The target was a thioredoxin-like fold domain-containing protein.

Target sequence: MMFAPRRFPTLFRTLAATLLAAGVSAGATADEPRPVALVEFASFDCQFCQAMSDHHPAIEAAVEDAELEYRYAPLPSHTSLERAWRERAYYASREIPGIAEEVREAFLAAGKTGVPLENLDEVLAHLELHVPQVRWNQFSEDRIQDRSSVEAIERAIRLAQRAELREYPAFAVVSRSGVELLSLSGDVDGKAEAVITYLENL

Starting minibinder: QKLLPKEEAEAILSKLLEKARKRYPGQSDEDALHNFIEDDVKNSPEARALFEKFKNSSYFLDYIILRSQER

Here is the predicted structure of the unmutated complex.
């Protein structure tokens, strides 16, 4: 009569050990979900985030080659989200193709040169000067002032909290299993190289 | 720019809150801390140093979210 086995026989352990020796390393990494996005957490007031600007073209190219979404996530240094005008302007600009990268770089450049952008009028004047006029005409201050720009900052903060953000700048990957910081060491240049290497090996 | 570890950040927040409670007795801890940061930090090198450390922690982002939800 058929028995319900509750223990593995000694022969199964012998065969399993032989098979494990033959193919153990190849299967362990195949179960990790592939990322769908790379997120860069930053602050427009952080000098290391400003220095990362020199690496953005190479990082964006590597992200595109890996077939991921690249998402820049500037976080506020202002106690009131309603008055975080640079960050509100950045998140509002993401609705216009090609303009968000120019807005990001304009605010990073302002930080490099010590240009204070403390209110909406200063932010708008800075963007009018440094962002191409034709693209700017599709982008309005009404979008910046809309509540949705504050909500975008809130989502970025919550994402940083889930990732357990520990430094600026930081890179994370998003997959179906959640968000995870990349373990990167070194200075800004070394971290940029490590991110690109990580993306190339996906 | 590394953010302060949790234990260090909690100590900084506790020091800021202690100063805020003395300055604004009778207010909630959150309101006292908000008013102290907005109006008093600029007048004291010690308080300014504590606030700059507080900004360099994950608790600063928590504070921002908490204030946004109460307004």
């Amino acid at each position: 009569m058929m028995f319900a086995p509750r223990r593995f026989p000694t022969l199964f352990r012998t065969l399993a050990a032989t098979l494990l020796a033959a193919g153990v390393s190849a299967g362990a990494t195949a179960d990790e979900p592939r990322p769908v996005a790379l997120v860069e957490f930053a602050s427009f007031d952080c000098q290391f985030c400003q220095a990362m600007s020199d690496h953005h073209p190479a990082i964006e190219a590597a992200v595109e080659d890996a077939e991921l979404e690249y998402r820049y996530a500037p976080l506020p240094s202002h106690t009131s989200l309603e008055r975080a005008w640079r960050e509100r302007a950045y998140y509002a600009s993401r609705e216009i193709p090609g303009i968000a990268e120019e807005v990001r770089e304009a605010f990073l450049a302002a930080g490099k040169t010590g240009v204070p952008l403390e209110n909406l009028d200063e932010v708008l004047a800075h963007l009018e000067l440094h962002v191409p006029q034709v693209r700017w005409n599709q982008f309005s201050e009404d979008r910046i002032q809309d509540r949705s720009s504050v909500e975008a900052i809130e989502r970025a903060i919550r994402l940083a909290q889930r990732a357990e953000l520990r430094e600026y700048p930081a890179f994370a990957v998003v997959s179906r299993s959640g968000v995870e910081l990349l373990s990167l060491s070194g200075d800004v240049d070394g971290k940029a190289e490590a991110v690109i290497t990580y993306l190339e090996n996906l | 720019q590394k953010l302060l570890p949790k234990e260090e950040a909690e100590a900084i927040l506790s020091k800021l809150l202690e100063k805020a409670r003395k300055r604004y007795p009778g207010q909630s801890d959150e309101d006292a801390l908000h008013n102290f940061i907005e109006d008093d930090v600029k007048n004291s090198p010690e308080a300014r140093a504590l606030f700059e450390k507080f900004k360099n922690s994950s608790y600063f982002l928590d504070y921002i979210i908490l204030r946004s939800q109460e307004r």

All structures and outcomes described here were predicted by computer, and none was measured in an experiment.

The first variant was K2A+F60N+Y63F. Binder K2 had grazed target R166 and E167, F60 had rested on target S77 and T79, and Y63 had shared T79. The variant ranked far worse than the starting design. It had no reliable pose, possibly because asparagine could not replace the broad ring of F60.

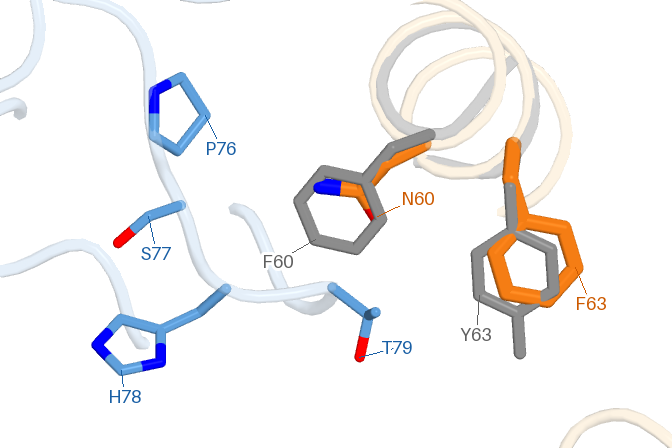
F60N+Y63F near target S77 and T79, with old side chains gray, new ones orange and target residues blue. Throughout, dashed lines are the polar contacts of just the one model drawn; the text follows the consensus of the predictions, so the two can differ.

L3I+S68R replaced a leucine that lay against target L165, R166 and Y168, and a serine hydrogen-bonded to target E154. Predicted affinity was much lower. No dependable pose emerged; either isoleucine's branching or arginine's bulk may have fitted poorly.

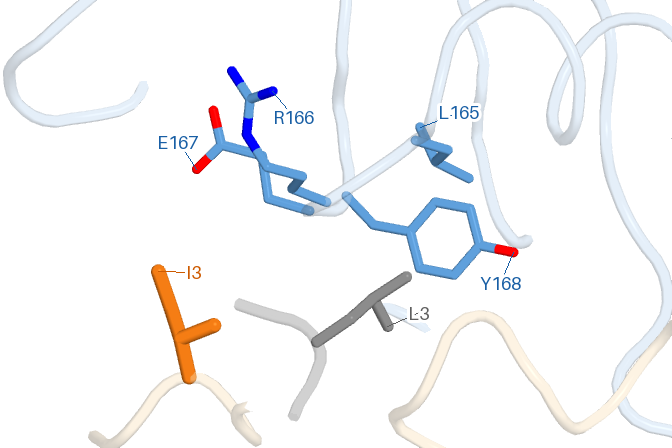
L3I, overlaid on the earlier pose, beside target L165, R166 and Y168.

In E38D+I64H+I65L, the glutamate had hydrogen-bonded to target T79 and formed a salt bridge with target R83. Binder I64 had touched target T79 and L81, and I65 target E154 and I157. The variant underperformed in silico. In a shifted pose, H64 bonded to the target's H78 backbone and L65 added target R158, but D38 held no contact, probably being too short.

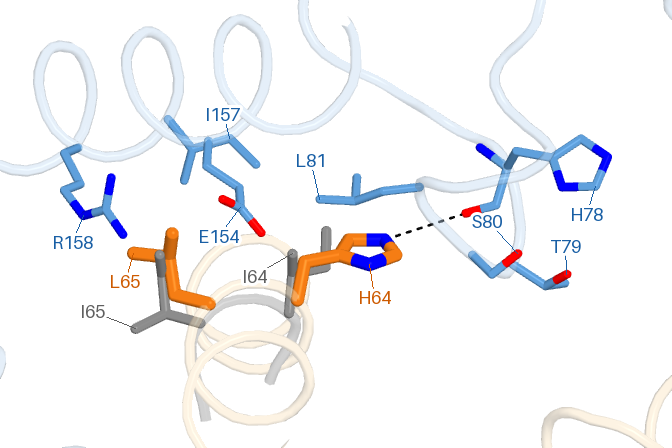
I64H+I65L near target H78, L81 and R158, with the old binder overlaid on the new pose.

Q1E+E38D+F51M shortened E38 again and replaced F51, which had touched target T79. Binder Q1 had rested on target F48 and made a backbone hydrogen bond with target Y168. The set was predicted to weaken binding greatly. Its placement was uncertain, though losing the salt bridge may have contributed.

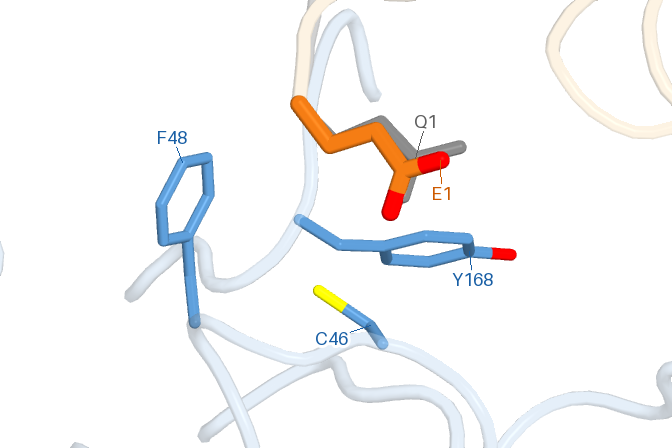
Q1E beside target C46, F48 and Y168.

K2E+E38W+F60T changed the peripheral lysine and two partners of target T79. It ranked far worse. No pose could be trusted, but tryptophan could not form the salt bridge, and threonine offered less packing surface than phenylalanine.

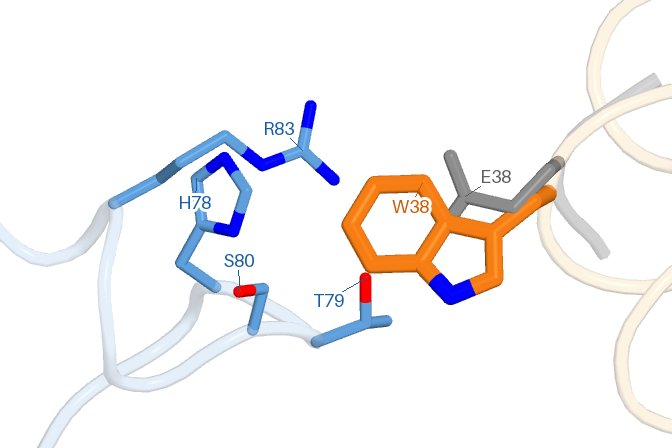
E38W, overlaid on the earlier pose, near target T79 and R83.

K2R+F60L+I65F altered the same lysine, the ring on target S77 and T79, and the isoleucine on target E154 and I157. This was predicted to be very harmful. The binder found no convincing pose, suggesting that shape mattered even when charge and hydrophobicity were preserved.

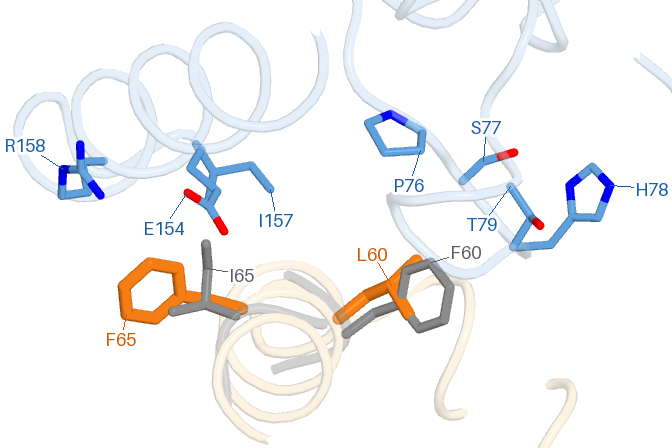
F60L+I65F with target S77, T79, E154 and I157.

I37L+I65L exchanged two isoleucines, one just brushing target T79 and the other lying on target E154 and I157. The pair ranked better and became the current lead. The pose shifted, L37 settled on target T79, and L65 also reached target R158. Leucine branches farther from the backbone, which may have improved packing, although neither substitution was tested alone.

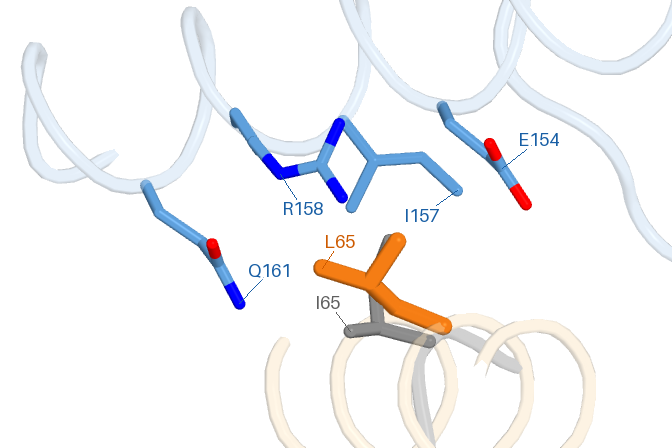
I65L near target E154, I157 and R158, with the old binder overlaid on the new pose.

Q27M+E30S+S58P involved residues with no lasting target contact. It outperformed the current lead in silico and was carried forward. The new residues made no steady contact either. Binder L13 gained target F8, while Q1 and L3 lost target C46 and L165, respectively, so the contacts did not explain the gain.

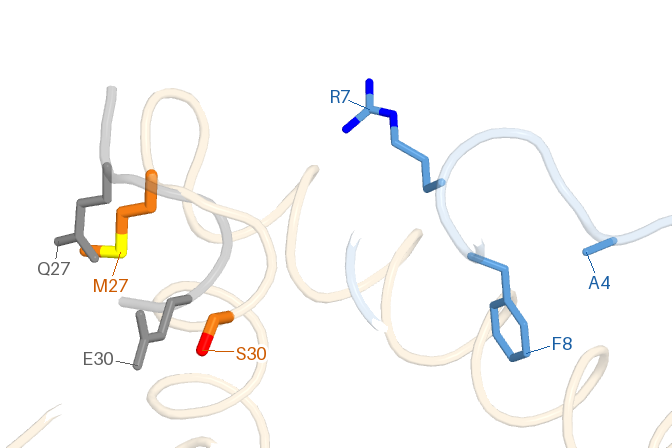
Q27M+E30S with target A4, R7 and F8.

E10K+F54W+F60Y changed two residues outside the interface and the phenylalanine on target S77 and T79. Predicted affinity fell sharply. In a shifted pose, Y60 kept only S77, while binder L13 lost target F8 and I64 lost target T79. Any of the substitutions could have caused the movement.

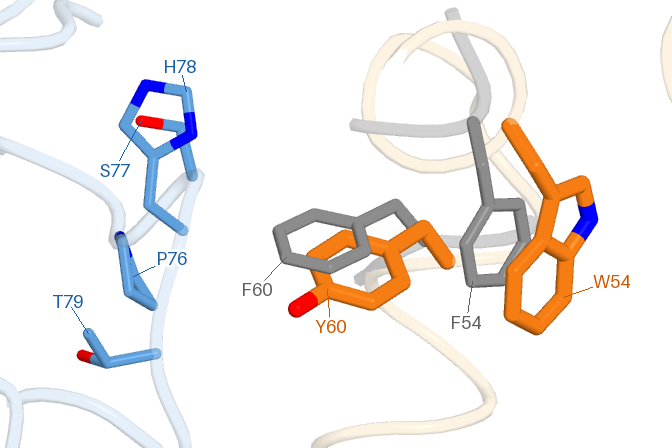
F54W+F60Y with target P76 through T79.

Q1M+L61D replaced the glutamine on target F48 and a leucine nestled among target L75, P76 and I157. The variant ranked far worse. It lacked a credible pose, plausibly because burying a charge in that hydrophobic patch was costly.

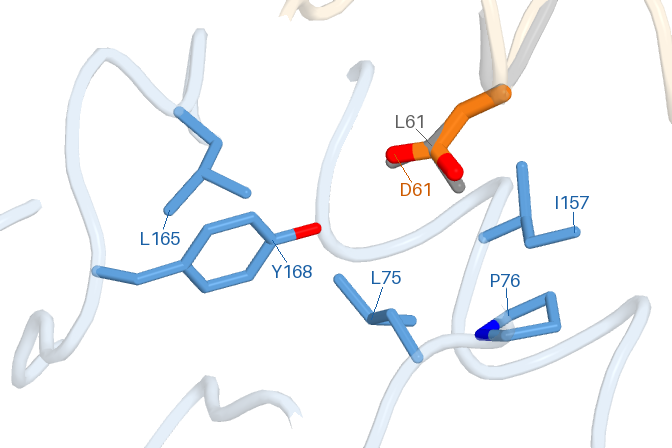
L61D, overlaid on the earlier pose, among target L75, P76 and I157.

Q1I+L61F+I64V changed those same positions, plus the isoleucine on target T79 and L81. It was predicted to be harmless but no better, so the current lead stayed. Binder I1 kept the backbone bond to target Y168, F61 touched target L75 and I157, and V64 retained both partners. Keeping position 61 nonpolar probably helped preserve the fit.

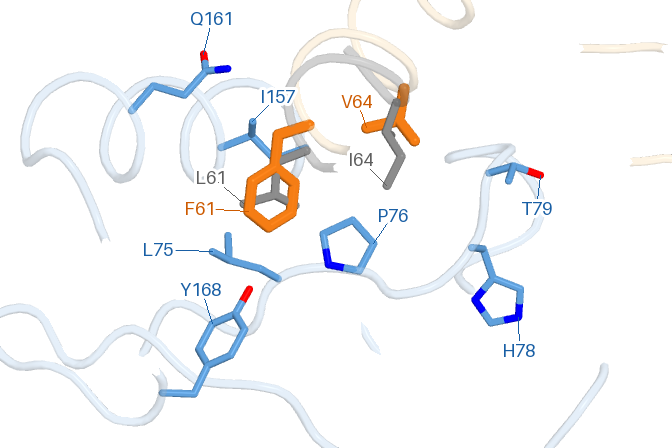
L61F+I64V near target L75, T79 and I157.

E10K+L17Y+L61A altered two noncontacting residues and trimmed the leucine in that hydrophobic patch. It underperformed badly in silico. The pose moved and A61 only skimmed target I157, likely leaving a gap. E10K could also have contributed, since both variants carrying it lost the same contacts elsewhere.

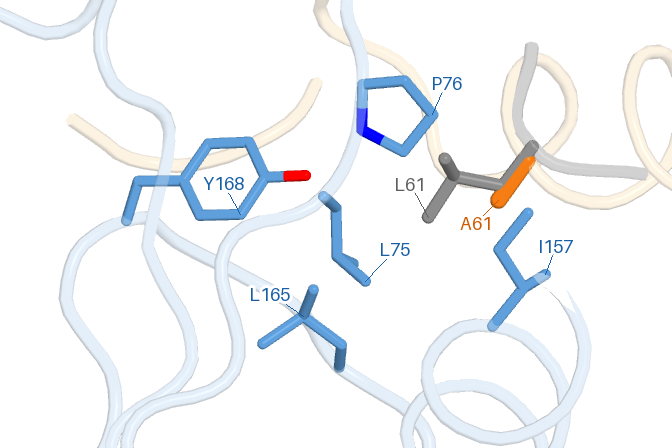
L61A facing target L75, P76 and I157.

L3A+L65E removed one leucine from target R166 and Y168, and another from target E154, I157 and R158. Binding was predicted to weaken severely. There was no reliable pose, but alanine presumably gave up packing, and glutamate may have been repelled by target E154.

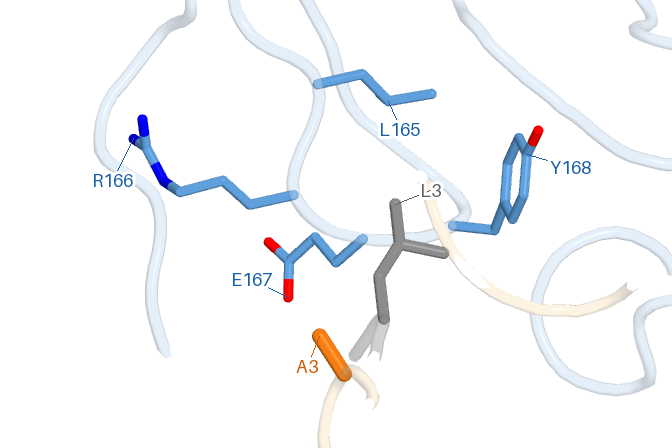
L3A, overlaid on the earlier pose, beside target R166 and Y168.

Y59A+F60Y+Y63F changed three aromatic residues: Y59 had touched target F8 and F12, F60 target S77 and T79, and Y63 target T79. The combination was predicted to strengthen binding and became the current lead. Binder Y60 hydrogen-bonded to the target backbone at S77 and T79, F63 moved to target F8, and A59 made no steady contact. Tyrosine's hydroxyl seemed to suit this loop, though F60Y and Y63F had each appeared in a much poorer variant, so the accompanying substitutions apparently mattered.

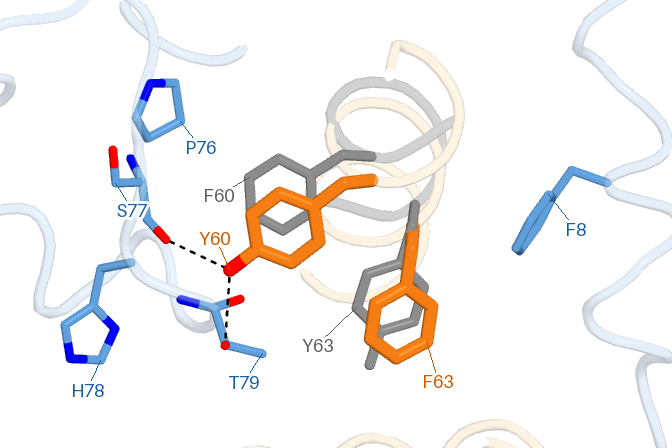
F60Y+Y63F with target F8, S77 and T79.

In Q1Y+I64W+R71E, the glutamine had touched target C46 and F48, the isoleucine target P76, T79 and L81, and the arginine nothing steadily. Predicted affinity was far lower. Binder Y1 preserved its contacts, but the pose shifted, W64 traded target P76 for S80, and E71 sat near target E82. Tryptophan's bulk and charge repulsion were both plausible causes.

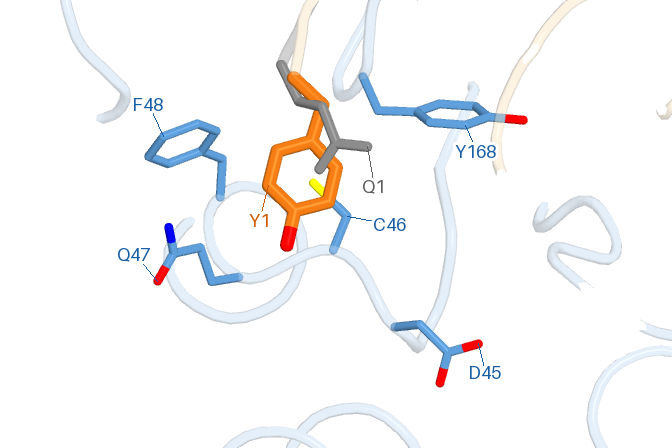
Q1Y beside target C46, F48 and Y168.

Y60L+L61F replaced the tyrosine bonded to target S77 and T79 and the leucine on target L75 and P76. It ranked worse. Binder L60 still touched target S77 but made no hydrogen bonds, while F61 met target L75 and I157. Because L61F had been tolerated in an earlier combination, losing the tyrosine was the likelier cause.

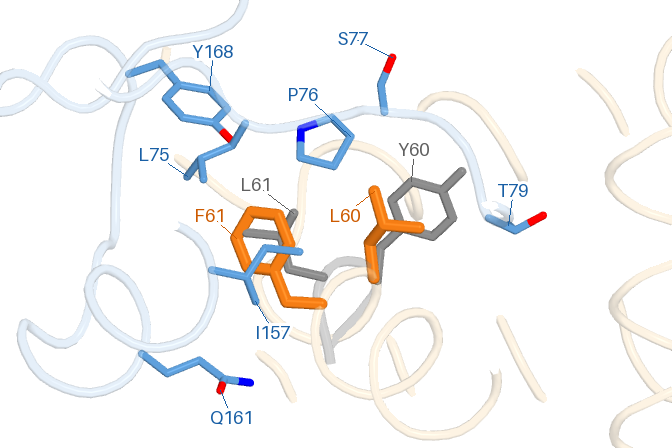
Y60L+L61F near target L75, S77, T79 and I157.

A9G+L13E+F54W changed a leucine on target F8 and two residues without stable target contacts. The set was predicted to be helpful and was kept. None of the new residues engaged the target steadily, but the pose shifted, binder K55 bonded to the target's S77 backbone, and E38 packed against target R83. The benefit was probably indirect and could not be assigned to one substitution.

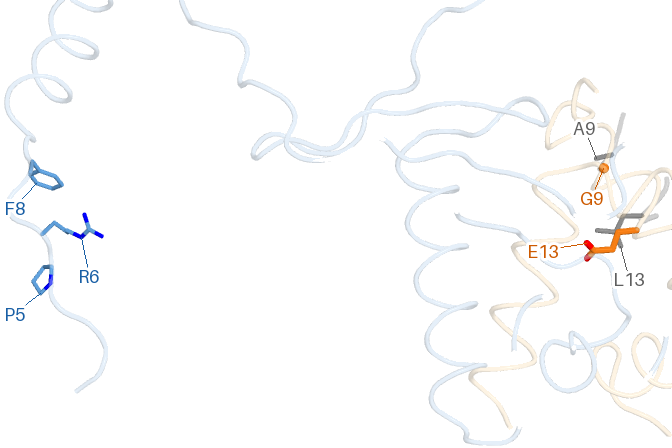
A9G+L13E with target P5, R6 and F8.

That variant was the best overall, ranking far better than the start, with a confidently predicted interface. It combined I37L+I65L, Q27M+E30S+S58P, Y59A+F60Y+Y63F and A9G+L13E+F54W.

Final sequence: QKLLPKEEGEAIESKLLEKARKRYPGMSDSDALHNFLEDDVKNSPEARALFEKWKNSPAYLDFILLRSQER

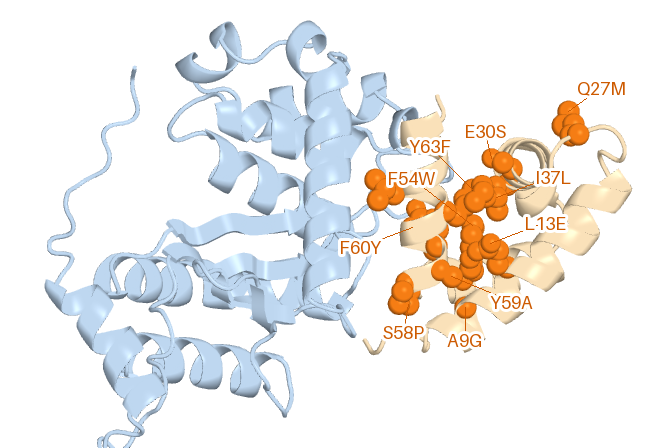
The final complex, with the target pale blue, the binder pale orange and side chains that differ from the start as orange spheres.

The predictions favored a binder that surrounded the target's P76–T79 loop. Binder Y60 and K55 hydrogen-bonded to its backbone, L37 and F51 packed on target T79, and a glutamate at 38 reached both T79 and target R83. They also favored leucine, or perhaps phenylalanine, at binder position 61 against target L75 and I157, a modest aliphatic residue at 64 against target L81, and leucine at 65 along the target helix. Polar binder residues D62 and S68 bonded to target Q161 and E154. At the binder's N-terminus, backbone bonds held target R166 and Y168, with leucine retained at position 3 and some apparent freedom at position 1.

Since substitutions always came in groups, the features to avoid remained inferences. The predictions disfavored variants with acidic residues at binder positions 61 or 65, alanine at 3 or 61, a nonaromatic residue at 60, aspartate or tryptophan at 38, bulky rings at 64 or 65, or a negative charge near target E82.